# A Minibinder on an LPS-Assembly Lipoprotein: What Each Side Chain Does

Our target is the LPS-assembly lipoprotein from an unclassified *Anderseniella*. Proteins of this kind help build the outer-membrane machinery that delivers lipopolysaccharide to the cell surface.

Target sequence: MRSFALVGLLALSACGYQPLYATNDDGSSVSQKLAEVNVAQQSDRVSQLVRNEIVSSTRPVGTQAQDRYYLKLQAKGDAQTLIDTQDTVHRRLAYNLTTKFQLVDAATSNVVFSGQAFSRVPYDRLDASFANVQARVNAEEQAAKQVGQEVRTRLAAFLATN

The starting design is a minibinder of 79 residues, built from helices.

Starting design: SHDDEEEEEELLYAFVLKAIDNPNMLKRIISYAEQQNDPEVKEAIKKVRAAKKSGDRKKQVEAFKELIKLLDKKFDEEQ

Structure prediction before any mutation:
């Protein structure tokens, strides 16, 4: 009896399998991965503003996604004088916002991506108490928006290639 | 009299009236002021909250005006 048929069947099996090298997901897949990011709760106002900007673009209302990642944020802001003239009440300042971030894999607790985002928003100080308070508050909010957008963009870039 | 200080005070008063009647504007300024973690600012916030609870518009205008001037002074002293 012929034992050679068993060897032939094994040979056919080996030829039928192709290596599965698939390209990474396209841009639509990145949106799904971003929705799997849980941005950690924040305790201070500026950090909360940064969080709000990120969440508004990654988890629209009604989104259901598992928490595959946690994003940790640490925001720190300060004001810096750019132009100071001694004989005028007018000063030009900048509000600087630096936000360090870490993307943590929820299953392993490992940091898989980290970085730092920066925003600098110029504003003027004039001879008007109301205008000065508003300009400062507006600069802080604009800086938080810019940092939040930058963090989201960098998260998207990371998730598109990993 | 019509000097620059009188114009600033008139503008401040108009802003304060708008802020008292706009809960989002009031919340925004108070939230910002709390972050300064400054004893003098904390006292000014207490006065604003007490005036708001009382319902007395004159007290609300004066308390919030004082808070705005204090915040502006603190920003001026930053360096």
């Amino acid at each position: 009896m012929r034992s050679f048929a068993l060897v032939g069947l094994l040979a056919l099996s080996a030829c039928g399998y192709q290596p599965l090298y698939a390209t990474n997901d396209d841009g639509s897949s990145v949106s799904q991965k971003l929705a799997e990011v849980n941005v950690a709760q924040q305790s201070d106002r500026v950090s909360q503003l940064v969080r709000n900007e990120i969440v508004s673009s990654t988890r629209p209302v009604g989104t259901q996604a598992q928490d595959r990642y946690y994003l940790k944020l640490q925001a720190k802001g300060d004001a810096q004088t750019l132009i100071d003239t001694q004989d005028t009440v007018h000063r030009r300042l900048a509000y600087n916002l630096t936000t360090k971030f870490q993307l943590v894999d929820a299953a392993t607790s490992n940091v898989v991506f980290s970085g730092q985002a920066f925003s600098r928003v110029p504003y003027d100080r004039l001879d008007a108490s109301f205008a000065n308070v508003q300009a400062r508050v507006n600069a802080e909010e604009q800086a938080a928006k810019q940092v939040g957008q930058e963090v989201r963009t960098r998260l998207a870039a990371f998730l598109a290639t990993n | 009299s019509h000097d620059d200080e009188e114009e600033e005070e008139e503008l401040l008063y108009a802003f304060v009236l708008k802020a008292i009647d706009n809960p989002n504007m009031l919340k925004r300024i108070i939230s910002y002021a709390e972050q300064q973690n400054d004893p003098e600012v904390k006292e000014a916030i207490k006065k604003v909250r007490a005036a708001k609870k009382s319902g007395d518009r004159k007290k609300q205008v004066e308390a919030f005006k004082e808070l705005i001037k204090l915040l502006d002074k603190k920003f001026d002293e930053e360096q």

Everything here, structures and outcomes alike, is computed, not measured: each effect comes from comparing a structure prediction model's interface scores.

Let's see how the starting design sits. Helices 1, 2 and 4 face the target, mostly along the target helix that holds S129, F130, V133, R136, V137 and E140. In the binder's helix 4, I68, L71 and F75 supply greasy contacts to that helix, while D72 and D76 form salt bridges with the target's strand arginines: D72 with R125, D76 with both R91 and R125. E78 pairs with the target's R136. From helix 2, R28 pairs with the target's E141, and Y32 and Q35 lie nearby. From helix 1, F15 rests on the target's F130, and E8 hydrogen-bonds to S129 but sits close to D127, a like charge.

We now take the variants in order, each compared with the working design of the moment.

## 1. K18M

The first substitution swaps a charged lysine for a greasy methionine in helix 1. In the working design, K18 has no steady contact with the target. Predicted binding is essentially unchanged, and the working design stays as it is. M18 finds no steady contact either, so the likely reason is simply that this position sits outside the interface.

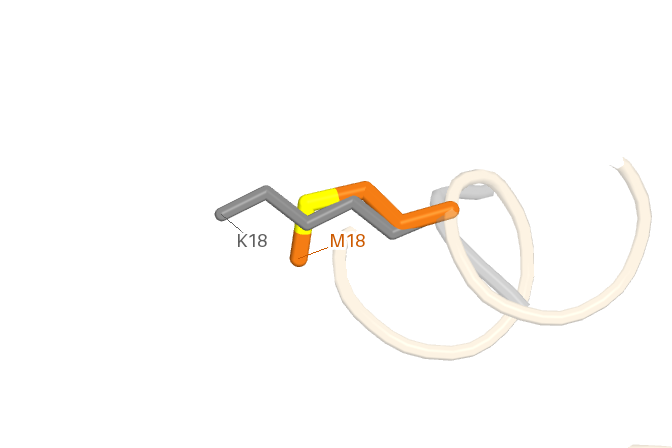
Close-up of K18M, with the old side chain in gray, the new one in orange and any target residues in blue; here no target residue is close enough to be drawn. Each close-up shows one of several predicted models, with close polar atoms joined by dashes; the text follows the consensus of the predictions, so the two can differ.

## 2. K46R

Here a lysine in helix 3 becomes an arginine, so the positive charge is kept. K46 makes no steady contact with the target. The variant ranks level with the working design, which we keep. R46 reaches nothing on the target, and helix 3 contributes none of the contacts we listed, which probably explains the flat result.

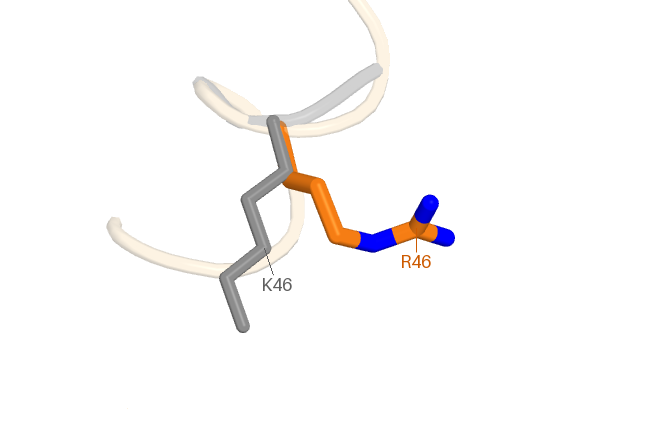
Close-up of K46R, with the old binder laid onto the new pose; no target residue is close enough to be drawn.

## 3. E78L

This substitution puts leucine near the end of helix 4, where E78 forms a salt bridge with the target's R136. The modelled interaction gets weaker, so E78 stays. L78 has no steady contact with the target. E8 also moves out of its uneasy closeness to the target's D127, yet that doesn't rescue the variant. The likely cost is the lost charge pairing with R136.

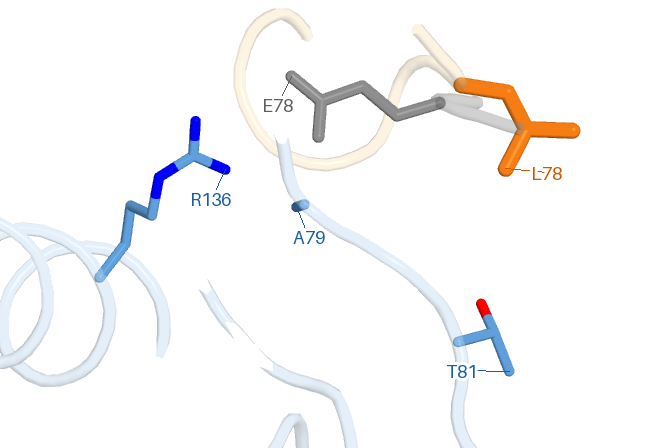
Close-up of E78L, with the target's A79, T81 and R136 drawn.

## 4. Q79L

Next door, the last residue of the chain changes from glutamine to leucine. Q79 has only marginal contact with the target's T81 and R91. The predicted effect is neutral, and the working design stands. L79 does settle against the target's A79 and L93, a sensible greasy match. Elsewhere, though, Y32 loses its hydrogen bond to the target's E140 and D72 loses the one to S129, which may offset the gain.

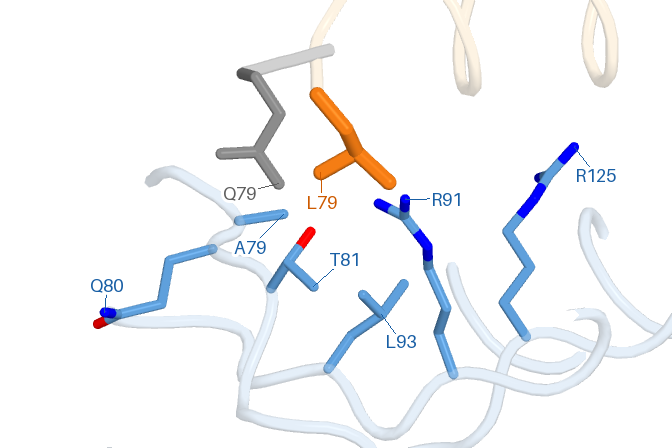
Close-up of Q79L, with the target's A79, Q80, T81, R91, L93 and R125 drawn.

## 5. D72M

We move to the middle of helix 4. D72 has a salt bridge with the target's R125, hydrogen bonds to S129 and N132, and a hydrogen bond from its own backbone to R125. The variant puts methionine there. It ranks far lower, and D72 is retained. The model no longer settles on a trustworthy placement, so there are no new contacts to interpret. Methionine has no charge to offer R125, which is probably a large part of the loss.

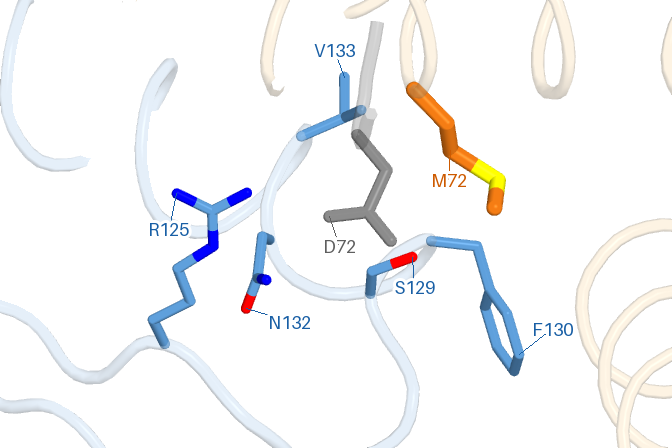
Close-up of D72M, with the target's R125, S129, F130, N132 and V133 drawn.

## 6. Q35S

In helix 2, glutamine gives way to the shorter serine. Q35 lies against the target's R45. This variant is predicted to improve binding, and S35 joins the working design. Serine still touches R45. Around it, L11 now meets the target's F130, Y32 reaches R136 and F75 reaches N132, while two hydrogen bonds elsewhere drop out, including Y32's to E140. Perhaps the smaller side chain lets its neighbours sit closer, but the contacts don't prove it.

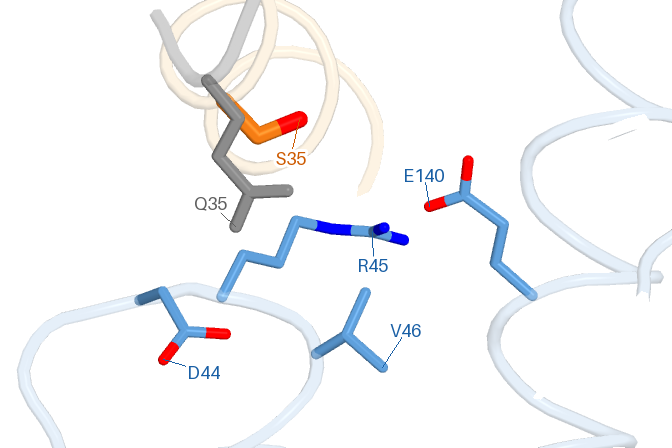
Close-up of Q35S, with the target's D44, R45, V46 and E140 drawn.

## 7. Y32L

One helical turn earlier, tyrosine becomes leucine. In the working design Y32 touches the target's R45, R136, V137 and E140. Predicted binding is stronger again, so the working design now carries Q35S/Y32L. L32 keeps R45, R136 and V137 and gives up only E140. A compact, greasy side chain plausibly suits V137 better than a polar-tipped ring beside the acidic E140. F75 loses its contacts with N132 and V133, so the gain isn't a matter of more contacts everywhere.

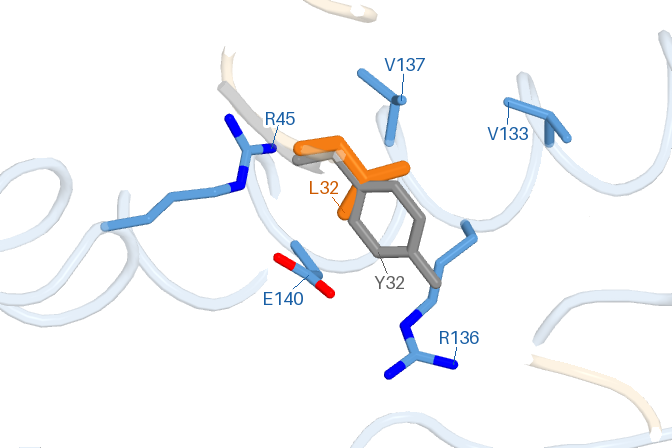
Close-up of Y32L, with the target's R45, V133, R136, V137 and E140 drawn.

## 8. D72H

Back at position 72, the substitution is now histidine. D72 holds its salt bridge with the target's R125 and hydrogen bonds to S129 and N132. The variant ranks lower, and aspartate remains. H72 is hardly idle: it hydrogen-bonds to R125, N132 and the backbone of D127. What it lacks is aspartate's negative charge, so the hydrogen bonds seem not to make up for the lost salt bridge.

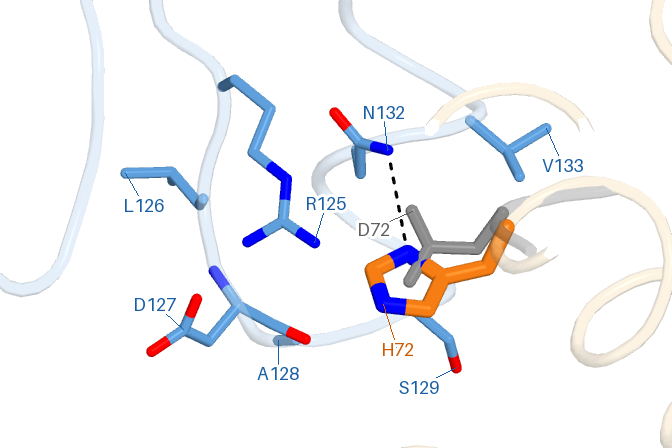
Close-up of D72H, with the target's R125, L126, D127, A128, S129, N132 and V133 drawn.

## 9. L12A

In helix 1, leucine is cut back to alanine. L12 has only a slight contact with the target's F130. The modelled interaction holds steady, and L12 is kept. A12 touches nothing on the target, but the binder's F64 now rests on F130. That new contact may compensate, or L12 may have contributed little to begin with.

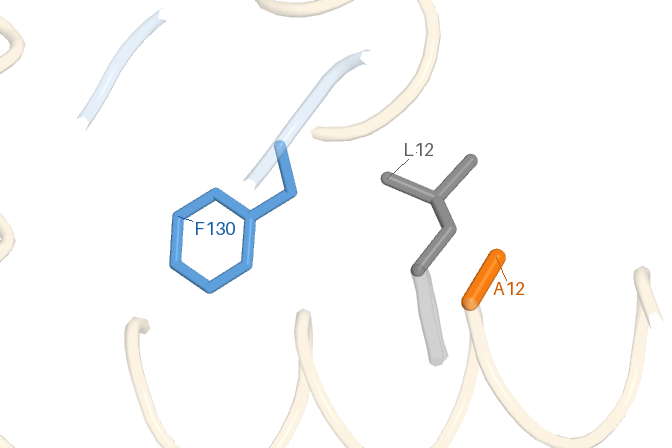
Close-up of L12A, with the target's F130 drawn.

## 10. D72I

Position 72 again, now with isoleucine replacing the aspartate and its salt bridge to the target's R125. This is predicted to impair binding severely, and the working design is untouched. I72 leans on S129 and F130, so it does find greasy contact. It can't pair with R125 or hydrogen-bond through its side chain, and that is the likely reason for the drop.

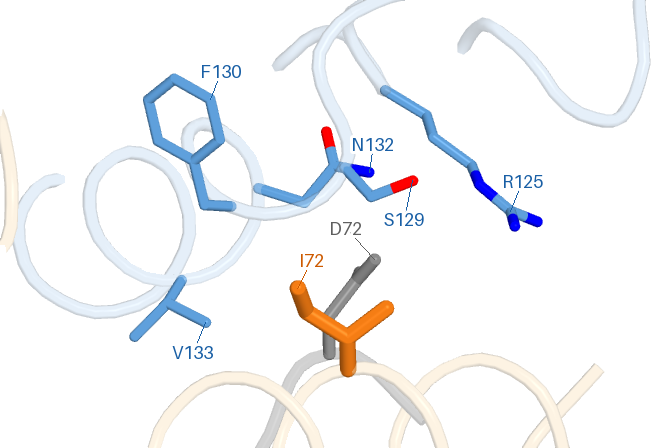
Close-up of D72I, with the target's R125, S129, F130, N132 and V133 drawn.

## 11. D72R

This variant reverses the charge at position 72, from aspartate to arginine, opposite the target's R125. The predicted effect is strongly negative, and D72 stays. As with methionine, the model gives no reliable placement to read. Two positive charges facing each other would be expected to repel.

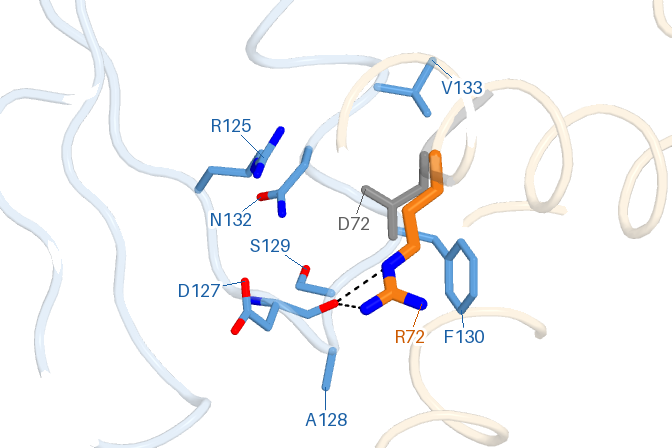
Close-up of D72R, with the target's R125, D127, A128, S129, F130, N132 and V133 drawn.

## 12. F75R

One turn along helix 4, phenylalanine becomes arginine. F75 rests against the target's R136. The variant ranks far below the working design, and F75 is kept. R75 still touches R136, but now brings a like charge to it. Repulsion, together with the loss of a greasy ring, is the probable cause.

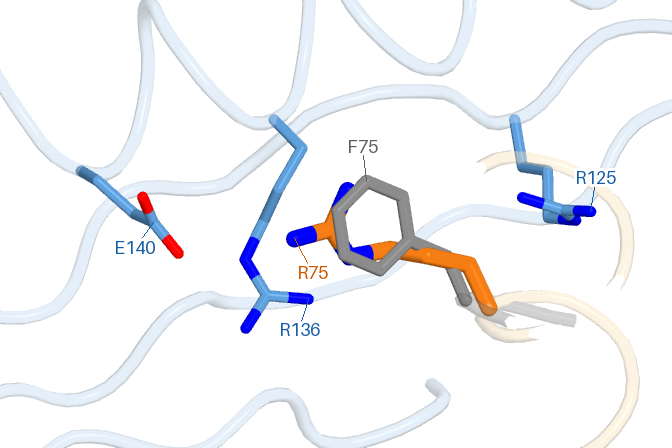
Close-up of F75R, with the target's R125, R136 and E140 drawn.

## 13. I68F

Also in helix 4, isoleucine is exchanged for the larger, aromatic phenylalanine. I68 touches the target's S129, F130 and V133. Predicted binding is much weaker, so I68 remains. F68 keeps F130 and V133 but loses S129. Both side chains are greasy, so size is the likelier problem: the ring may be too bulky for this spot.

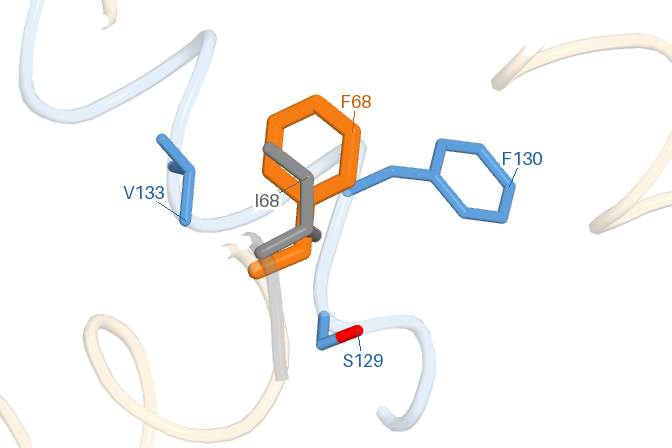
Close-up of I68F, with the target's S129, F130 and V133 drawn.

## 14. K69N

Beside it, lysine becomes asparagine. K69 only grazes the target's S129. There is no real change in predicted binding, and K69 stays. N69 gains a hydrogen bond to S129, a reasonable polar match, but one that seems to add little overall.

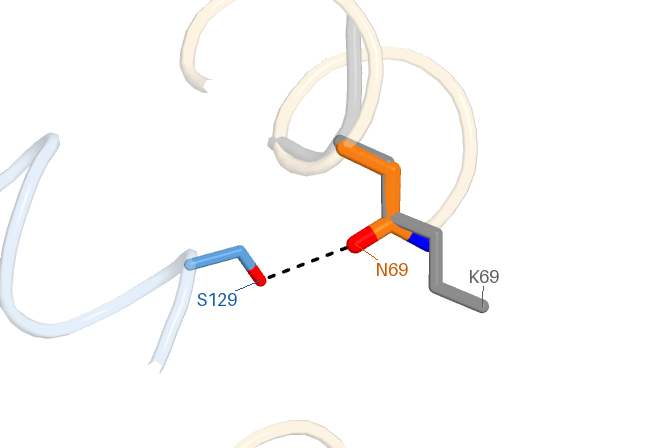
Close-up of K69N, with the target's S129 drawn.

## 15. F15G

In helix 1, phenylalanine is reduced to glycine, which has no side chain at all. F15 rests on the target's F130. The predicted effect is positive, and the working design becomes Q35S/Y32L/F15G. G15 has only a trace of contact with F130, and D72 loses its touch on N132. The contacts don't explain this gain. Glycine also tends to loosen helices, a point worth checking in the laboratory.

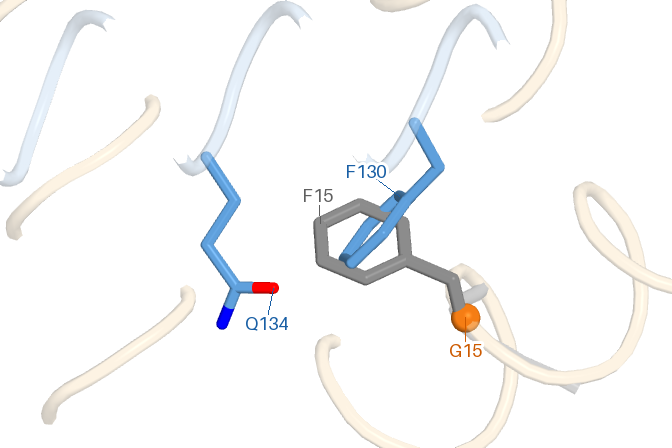
Close-up of F15G, with the target's F130 and Q134 drawn.

## 16. M25W

At the start of helix 2, methionine becomes tryptophan. M25 has faint contact with the target's F130 and Q134. The variant ranks on a par with the working design, which we keep. W25 sits firmly against Q134 and V137, and I29 gains V133. More aromatic surface at this position evidently doesn't translate into stronger predicted binding.

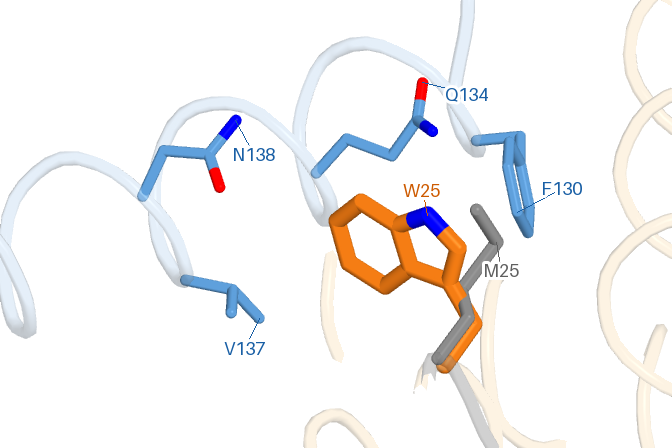
Close-up of M25W, with the target's F130, Q134, V137 and N138 drawn.

## 17. M25F

The same methionine, with its faint contacts to F130 and Q134, is now replaced by phenylalanine. Predicted binding stays where it was, and so does M25. F25 makes fuller contact with both target residues, but R28 loses V137, I29 loses F130 and L32 loses R136. Those losses may cancel the gain.

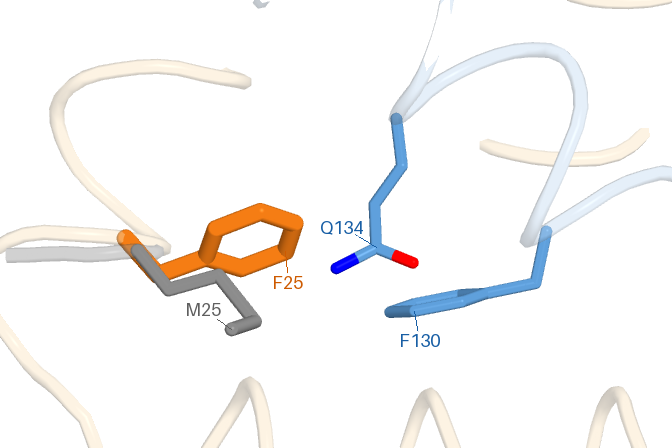
Close-up of M25F, with the target's F130 and Q134 drawn.

## 18. S35D

We return to position 35, where serine becomes aspartate. S35 touches the target's R45. The modelled interaction is no stronger and no weaker, and serine stays. D35 still touches R45, whose positive charge should suit it, but it also sits close to the target's E140, a like charge. The two effects may balance.

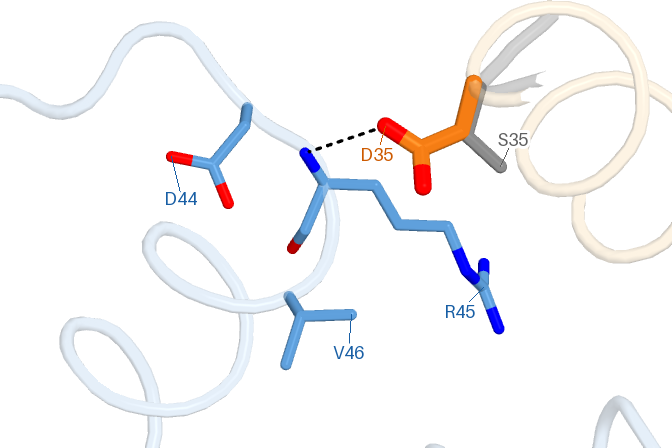
Close-up of S35D, with the target's D44, R45 and V46 drawn.

## The final design

The overall best is the working design with Q35S/Y32L/F15G, which ranks far higher than the start.

Final design: SHDDEEEEEELLYAGVLKAIDNPNMLKRIISLAESQNDPEVKEAIKKVRAAKKSGDRKKQVEAFKELIKLLDKKFDEEQ

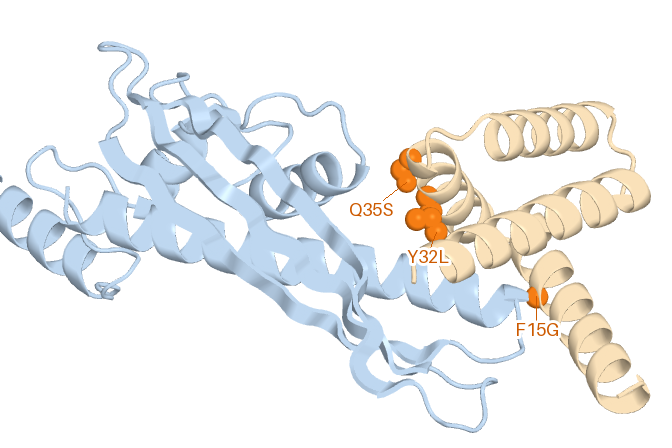
The whole final complex, with the target in pale blue, the binder in pale orange, and the side chains that differ from the start as orange spheres.

## What this target wants from a binder

The predictions favor a helix 4 that combines acids with greasy side chains. Position 72 is the clearest case: aspartate pairs with the target's R125, and methionine, histidine, isoleucine and arginine all rank lower. D76, which pairs with R91 and R125, looks similar but was never varied. Glutamate at 78 is favored over leucine, in keeping with its pairing to R136.

Between those acids, isoleucine at 68 is preferred to the bulkier phenylalanine, and phenylalanine at 75 to arginine. L71, against V133, is untested.

On helix 2, leucine at 32 is favored over tyrosine beside V137, R45 and R136. At 35, serine beats glutamine, and aspartate does equally well. R28, paired with E141, is untested. On helix 1, glycine at 15 is favored over phenylalanine, for reasons the contacts don't show.

Above all, avoid placing positive charge against the target's R125 and R136, or giving up the acids that meet them. Don't assume that extra contact helps, either: larger aromatics at 25, leucine at 79 and a new hydrogen bond at 69 all left the prediction level. Whether any of these designs truly binds remains for experiment to show.